Antibody Fv variants against a SnoaL-like domain-containing protein from Pseudomonadota

Target sequence: MGTPQKGRVAARDHVIKVFVGAVPNLKWEMISKPLVNKDGIAFQWHFSGTNTGAWSAETPATGKPLSFEGVSFVRIHKGKITYQGDYYDALGFNKQLGW

Starting Fv (heavy chain H: and light chain L:, each numbered sequentially; target residues take no prefix): VH: QVQLQESGPGLVKPSETLSLTCTVSGGSVSSSDYYWGWIRQPPGKGLEWIGSILGRGLTFYNPSLKSRVTISVDTSKNQFSLKMNSMTAADTAVYYCARGKRPGSFHPGLLASPYFDYWGQGTLVTVSS VL: QSALTQPPSVSGAPGQRVAISCTGSSAINLELAAVHWYQQLPRTAPKLLIYGNDERPSGVPDRFSGSQSGTSASLVITGLQPEDEADYFCQSYDLINNEIVFGTGTKVTVL

Modelled complex:
Amino acid sequence: MGTPQKGRVAARDHVIKVFVGAVPNLKWEMISKPLVNKDGIAFQWHFSGTNTGAWSAETPATGKPLSFEGVSFVRIHKGKITYQGDYYDALGFNKQLGW
Amino acid sequence: QVQLQESGPGLVKPSETLSLTCTVSGGSVSSSDYYWGWIRQPPGKGLEWIGSILGRGLTFYNPSLKSRVTISVDTSKNQFSLKMNSMTAADTAVYYCARGKRPGSFHPGLLASPYFDYWGQGTLVTVSS
Amino acid sequence: QSALTQPPSVSGAPGQRVAISCTGSSAINLELAAVHWYQQLPRTAPKLLIYGNDERPSGVPDRFSGSQSGTSASLVITGLQPEDEADYFCQSYDLINNEIVFGTGTKVTVL
């Protein structure tokens, strides 16, 4: 088994639209106090919801629940996110959806 | 061109619940490109952010109001709504709905400094017996 | 949680320069989150005037400018005109509390 798969840097438009569409009841909650410095912010989060929407034309909804945690590193400049790294257990994510 | 219009009662009794609706035209409330927010202004005073919603369920609330505020979306009517419980005289204000422009890349757990580029006209809500 | 303090009022004669300060508690927060500015004419909704510290939306005259340094941001109006008489609010974001914060507001009077 080795290390968990690295999270993906989210493409701003694609990831947002995919997750909001696939998991319409999603909750994405900070579960740690953020660490903030001159470059940006890092925080732990918990994602939960039910996969009732399609992920793509080729990947239909599974109807299955999702619940997983992750960490995000976000660089911000003048109110704009300039870098976003999300790290979560991708194998666990896939197993929850039956993939 | 996006337009926003608040609707709801102008008078609410103390301890009761305020319900306001914002009707959006020229855009979709379910779009993940924008936050949809509620801001209020007591007469002669400053602006206070109440909360915002992205999509159908991703909500962000002012910590001081969070315990009594719910924001929701009705995609069939292209509307988003504010529900505020336990109203008091201190809640008398003009209530605005507004569109928040999402900065660059997006993280669903982080509001990330939106600015409000379209505002409704505002609706005065008076809390009195 | 960051409070944003503005002077209650400033005034100037037509053609003059006025500056409105917006002071927060954290330079790091202000640099990351940026400061936005709104103009509110009497009995109207606020209108976006400056975003991202210094960006003007289309239709806002170049006599309005913004800047941010340290714990403070500033809105400057040059060539002051009678129609600039309004309330002005800064707005930023508290990164710790995930909270949008408006400044206390400044009334600009044109003499």

All structures and effects here are computed, not measured, with each effect coming from a comparison of predicted interfaces.

1. H:G57S + H:P103Y. In the starting design, H:G57 in CDR-H2 only grazes P24 and L26, while H:P103 in CDR-H3 rests on G79 and K80. The pair is expected to enhance affinity and becomes the best design so far. The serine hydrogen-bonds to the backbone of P24 and L26 and contacts N25, and the tyrosine keeps the proline's partners. A small hydroxyl side chain probably suits the exposed backbone of the P24 loop, though either mutation could supply the gain.

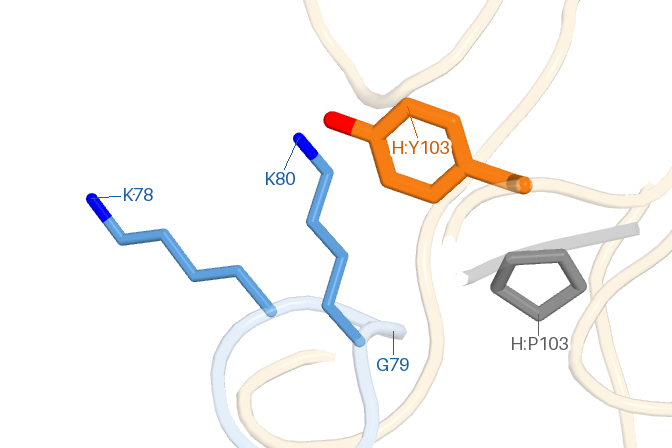
H:P103Y beside K78, G79 and K80, with the old side chain in gray, the new one in orange and target residues in blue. In every panel, a dashed line is a polar contact in that particular model; the description keeps to bonds found in a majority of the models.

2. H:L54F + H:L58K. Both sites are in CDR-H2, where H:L54 lies at the fringe of I16 and V20 and H:L58 leans on L26. This variant is a much poorer predicted binder than the best design so far and is dropped. The phenylalanine reaches I16 and V20, but the lysine trades the L26 contact for a hydrogen bond to the W28 backbone. Placing a charge beside that hydrophobic patch may be the cost, or the ring may crowd the target helix.

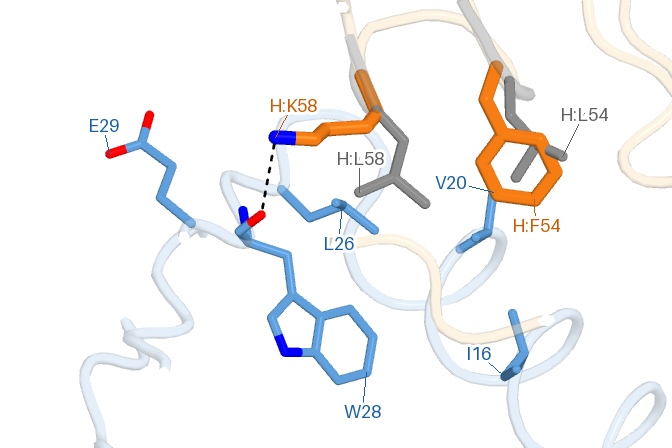
H:L54F and H:L58K with I16, V20, L26 and W28.

3. H:Y103I + H:S105A. Within CDR-H3, H:Y103 covers G79 and K80, and H:S105 meets V9. Predicted binding is essentially unchanged, so the design from variant 1 stays. Both new residues keep the same partners, suggesting that neither the aromatic ring nor the serine hydroxyl is essential.

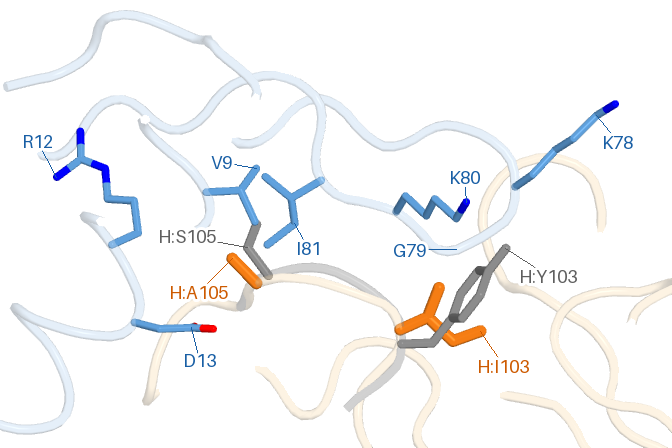
H:Y103I and H:S105A near V9, G79 and K80.

4. H:S105L + H:H107Y. H:S105 touches V9, while H:H107 sits against W28, F43 and Q84 and hydrogen-bonds to S72 and D86. The mutations are predicted to impair binding and are not kept. The leucine finds only glancing contacts, and the tyrosine loses F43 and the hydrogen bonds. Histidine's compact ring, able to donate and accept hydrogen bonds, likely fits this partly polar site better.

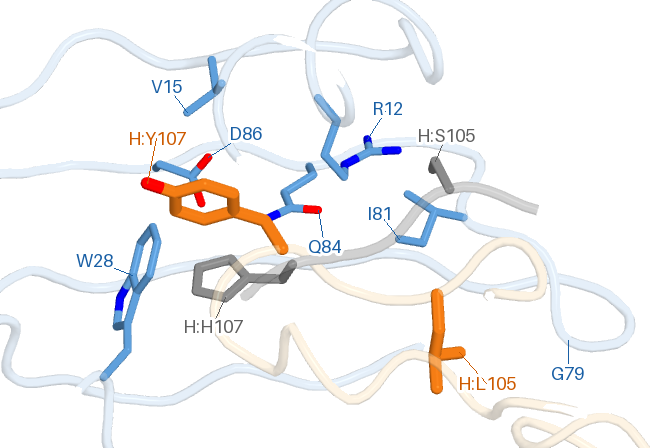
H:S105L and H:H107Y among R12, W28, Q84 and D86.

5. L:A34L + L:L95G. L:A34 in CDR-L1 skims K78 and G79, and L:L95 in CDR-L3 nestles against I41 and I76. The variant is far inferior by the score and is set aside. The new leucine contacts G79 and K80, but H:Y103 loses them, and the glycine leaves both isoleucines. New salt bridges from L:D54 and L:E55 to K80 apparently cannot offset the lost hydrophobic packing.

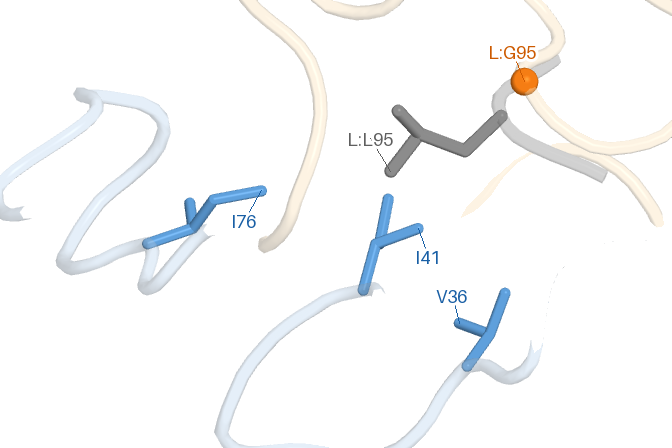
L:L95G with V36, I41 and I76.

6. H:F106R + H:A112L. In CDR-H3, H:F106 lies on I16 and H:A112 hardly reaches G79. The result is a better predicted binder, and both mutations are carried forward. The arginine lies along R12 despite their like charges, and the leucine meets I76, G79 and I81. H:G104 gains a backbone-to-backbone hydrogen bond with I81, although H:H107 loses its bond to D86. Closer seating of the loop against the I81 strand may explain the gain.

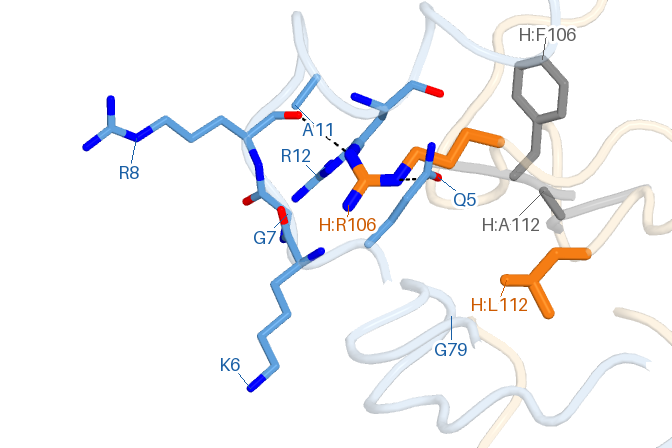
H:F106R and H:A112L with A11, R12 and G79.

7. H:S32L + H:P108I. H:S32 in CDR-H1 brushes I16 and K17, and H:P108 in CDR-H3 contacts I16 and W28. These mutations are predicted to improve binding and join the best design so far. The leucine settles on K17 and V20, the isoleucine spans V20, L26 and W28, and the H:H107 bond to D86 returns. Together the two aliphatic side chains probably cover the hydrophobic surface around V20 more fully.

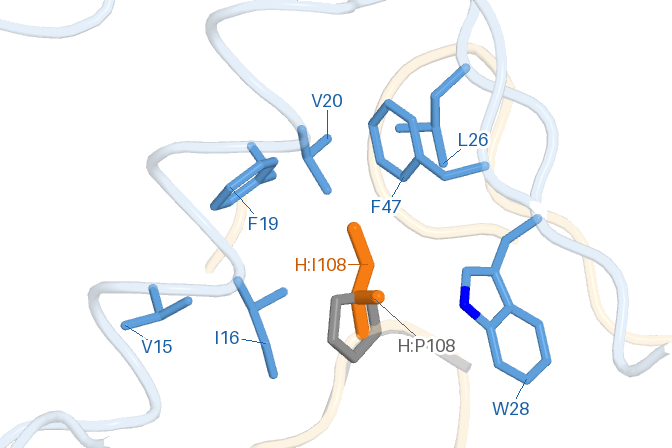
H:P108I among I16, V20, L26 and W28.

8. H:S57N + H:L110Y. H:S57 bonds to the backbone of P24 and L26, and H:L110 in CDR-H3 touches I41. Affinity is expected to fall sharply, and neither mutation is retained. The asparagine keeps only the P24 bond. The tyrosine adds W28 and M30, but H:R106 loses packing with I81 and H:H107 loses its D86 bond, so the larger ring may be pushing the loop out of position.

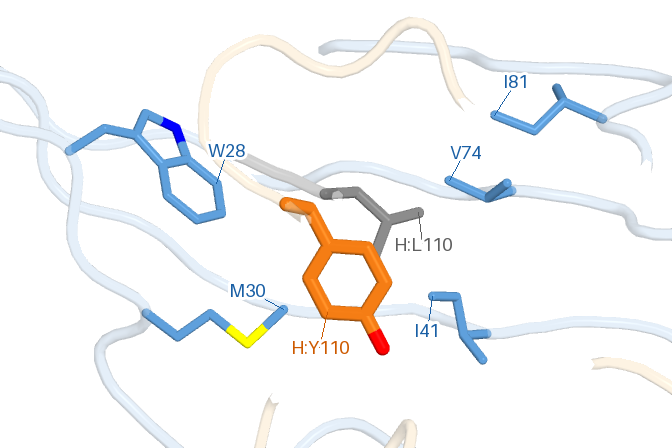
H:L110Y with W28, M30 and I41.

9. H:G109L + L:E31Y. H:G109 in CDR-H3 makes marginal contact with W28, as L:E31 in CDR-L1 does with K78. By the score the pair is greatly inferior, so it is discarded. The tyrosine stays peripheral, while the leucine contacts W28, E29, F43 and W45. H:H107 loses W28, and the salt bridge from H:D33 to K17 breaks. A side chain at H:109 seems to win its contacts at the expense of existing ones.

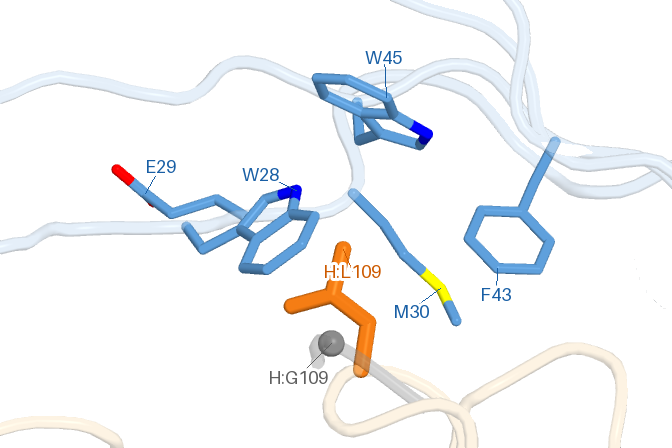
H:G109L against W28, E29, F43 and W45.

10. H:G104M + H:G109Y. Of these CDR-H3 glycines, H:G104 makes the backbone bond with I81 and H:G109 sits at the edge of W28. Replacing both is predicted to impair binding severely, and the glycines stay. The methionine contacts V9 and D13 without the I81 bond, and the tyrosine turns to R12 and I16. H:Y103, H:R106 and H:I108 all lose contacts, suggesting that the loop needs glycine's small size or backbone freedom.

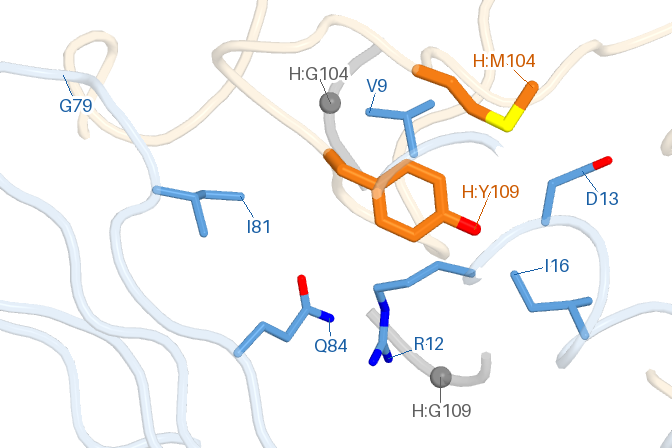
H:G104M and H:G109Y with V9, R12, D13, I16 and I81.

11. H:R56D + L:L32Y. H:R56 in CDR-H2 is only loosely in touch with P24. L:L32 in CDR-L1 fits against K38, D39 and I76, and its backbone bonds to that of G79. The variant is a far poorer predicted binder and is not adopted. It cannot be placed reliably on the target, so contacts offer no explanation. Tyrosine may be too bulky for the leucine's niche, but the charge reversal could also be responsible.

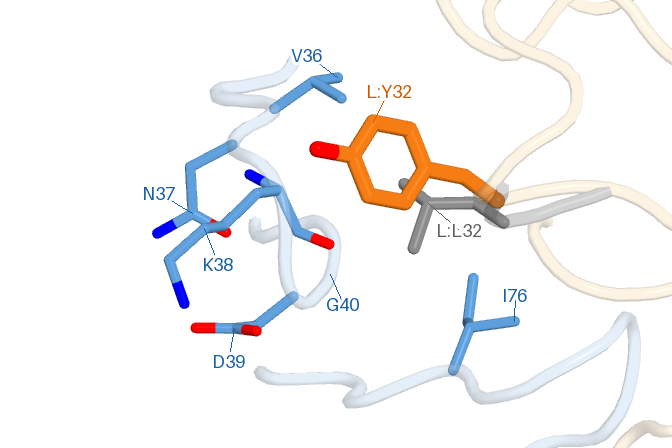
L:L32Y near K38, D39 and I76, with the variant superimposed on the earlier design's pose.

12. H:R106F + L:A33V. H:R106 now contacts R12 and I81 and hydrogen-bonds to the I81 backbone, while L:A33 in CDR-L1 grazes G79. The pair is expected to reduce affinity and is dropped. The valine makes little contact, and the restored phenylalanine returns to I16. The bonds from both H:106 and H:G104 to I81 disappear, which suggests that arginine helps hold the loop on this strand.

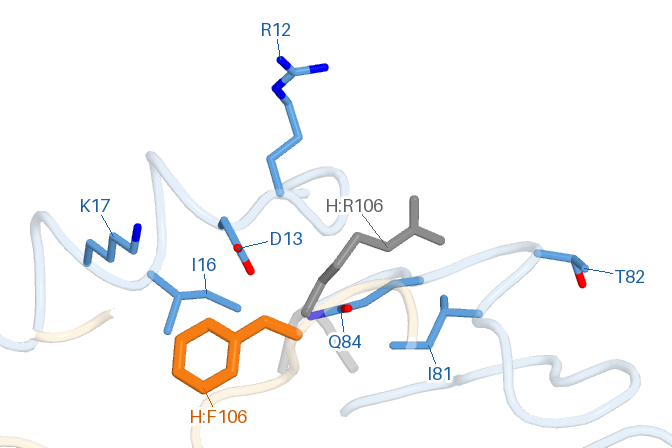
H:R106F with R12, I16 and I81.

13. H:L58R + H:R106K. H:L58 rests on L26, and H:R106 reaches both R12 and I81. Predicted binding is strongly impaired, leaving the best design so far unchanged. The new arginine touches L26 and W28, but H:S57 loses its L26 bond, and the lysine holds nothing firmly. Positive charge alone is probably insufficient at H:106, where arginine offers a flat, hydrogen-bonding guanidinium group. As in variant 2, a cation at H:58 may also hurt.

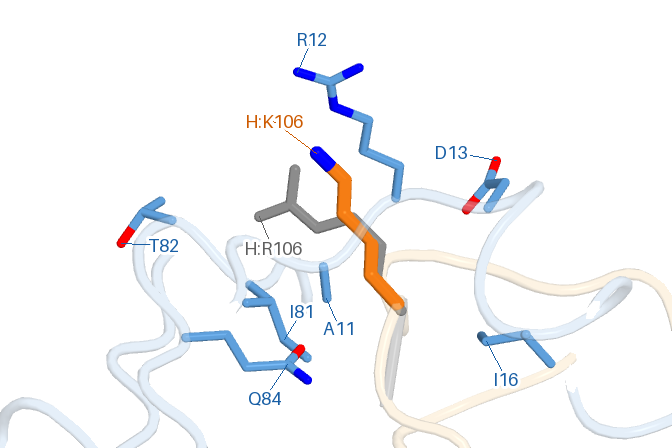
H:R106K near R12, D13, I16 and I81.

14. H:S57F + H:L112I. H:S57 bonds to the P24 loop, and H:L112 by now lies only loosely against I76, G79 and I81. This combination is inferior by the score and is not kept. The phenylalanine contacts P24 and N25 but has no hydroxyl for the backbone bonds. The isoleucine meets I81 while H:G104 and H:R106 lose contacts there, so both sites plausibly contribute.

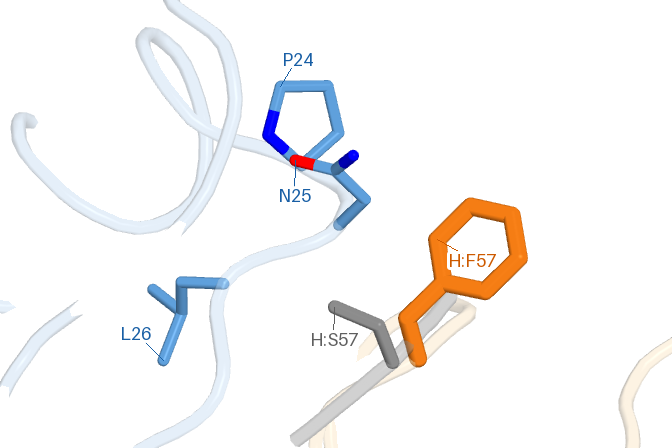
H:S57F beside P24, N25 and L26.

15. H:D33Q + H:Y103Q. H:D33 in CDR-H1 forms a salt bridge with K17 while lying near the like-charged D13, and H:Y103 covers G79 and K80. The variant is a poorer predicted binder and is set aside. Glutamine makes no lasting contact at H:33 and keeps only K80 at H:103. The salt bridge may be worth more than relief from D13, and glutamine may cover G79 less well than tyrosine or isoleucine.

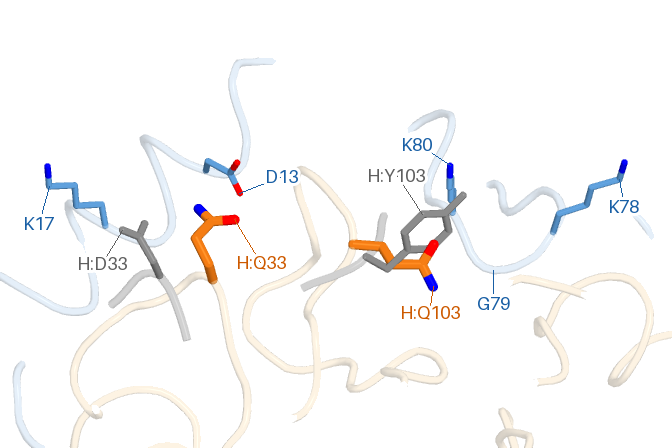
H:D33Q and H:Y103Q with D13, K17, G79 and K80.

16. H:R106F + H:I108L. H:R106 contacts R12 and I81, and H:I108 touches V20, L26 and W28. The mutations are expected to reduce affinity greatly, and neither is taken up. Phenylalanine again moves to I16, with loss of the I81 bonds. The leucine keeps W28 but exchanges V20 and L26 for I16 and F47. The drop exceeds that in variant 12, hinting that isoleucine's branching matters at H:108.

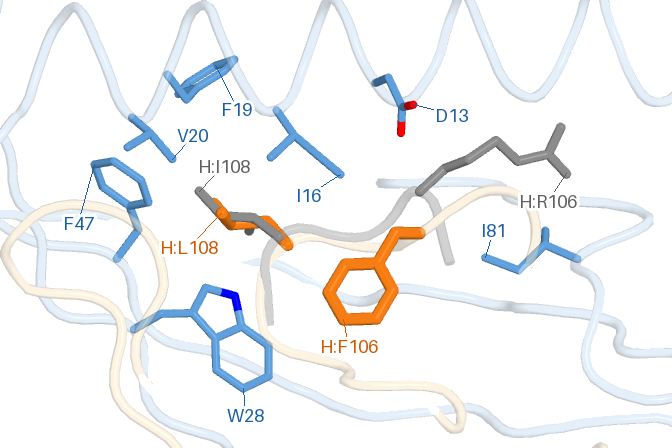
H:R106F and H:I108L among I16, V20, W28, F47 and I81.

17. H:G109F + L:L32M. H:G109 just reaches W28, and L:L32 contacts K38, D39, I76 and the G79 backbone. The pair is predicted to impair binding and is not carried forward. The methionine preserves those contacts and adds G40 and a backbone bond with K78. The phenylalanine meets W28, W45 and F47, but H:H107 and H:I108 both lose W28. Bulk at H:109 is the likelier cause, consistent with variants 9 and 10.

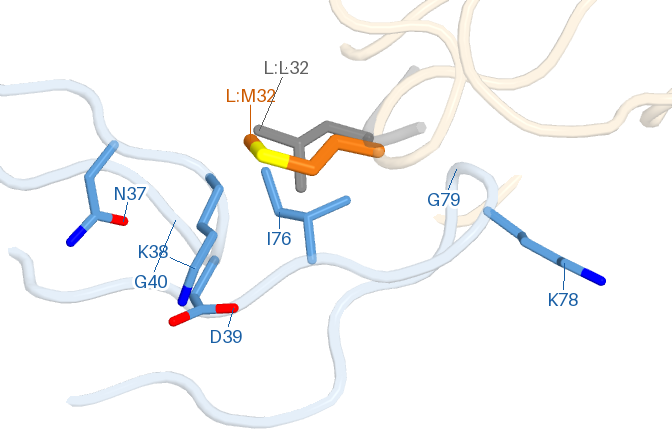
L:L32M with K38, D39, G40, I76, K78 and G79.

18. H:G55N + H:G104S. H:G55 in CDR-H2 skims V20, and H:G104 bonds through its backbone to I81. The variant is far inferior by the score and is discarded. Its position on the target is too uncertain to read contacts from. Either glycine may permit a loop shape that other residues disfavor, an idea that fits variant 10 for H:104.

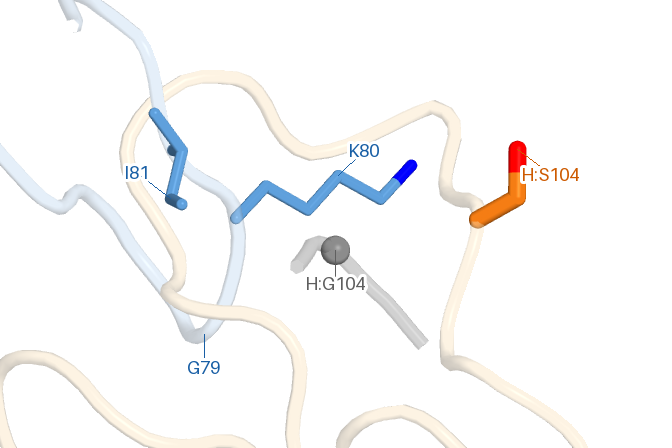
H:G104S near G79, K80 and I81, with the variant superimposed on the earlier design's pose.

The best design overall is variant 7, which carries H:S32L + H:G57S + H:P103Y + H:F106R + H:P108I + H:A112L. It is a far better predicted binder than the starting Fv, and its interface is modelled with confidence.

Final sequence: VH: QVQLQESGPGLVKPSETLSLTCTVSGGSVSSLDYYWGWIRQPPGKGLEWIGSILGRSLTFYNPSLKSRVTISVDTSKNQFSLKMNSMTAADTAVYYCARGKRYGSRHIGLLLSPYFDYWGQGTLVTVSS VL: QSALTQPPSVSGAPGQRVAISCTGSSAINLELAAVHWYQQLPRTAPKLLIYGNDERPSGVPDRFSGSQSGTSASLVITGLQPEDEADYFCQSYDLINNEIVFGTGTKVTVL

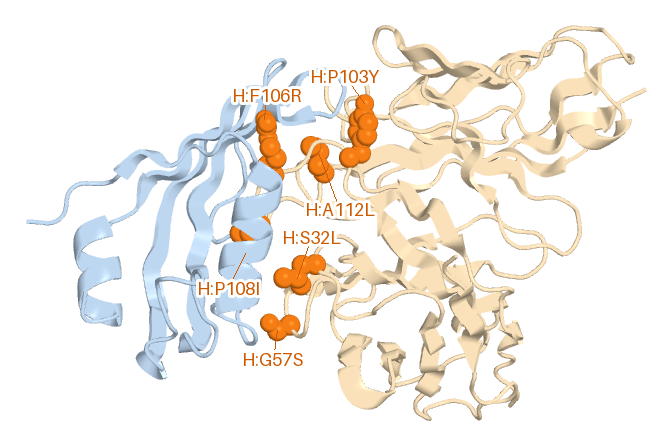
The whole final complex, with the target in pale blue, the binder in pale orange and side chains that differ from the start as orange spheres.

The predictions favor a binder centered on CDR-H3, although every mutation was tried in a pair and individual roles remain inferred. Aliphatic side chains suit the hydrophobic surfaces: H:L32, H:L58 and H:I108 around V20, L26 and W28, and H:L110, L:L95 and L:L32 around I41 and I76. Tyrosine or isoleucine at H:103 covers G79 and K80.

The favored polar contacts are H:S57 with the P24 and L26 backbone, H:G104 and H:R106 with the I81 backbone, and H:H107 with S72 and D86. Salt bridges join H:D33 to K17 and H:R102 to D13, though H:R102 was never varied.

The predictions argue against replacing the glycines at H:104 and H:109, putting a positive charge at H:58, removing the L:95 side chain, or introducing tyrosine at H:107, H:110 or L:32. On this target, added contacts often come with poorer predicted binding when they displace those CDR-H3 already makes.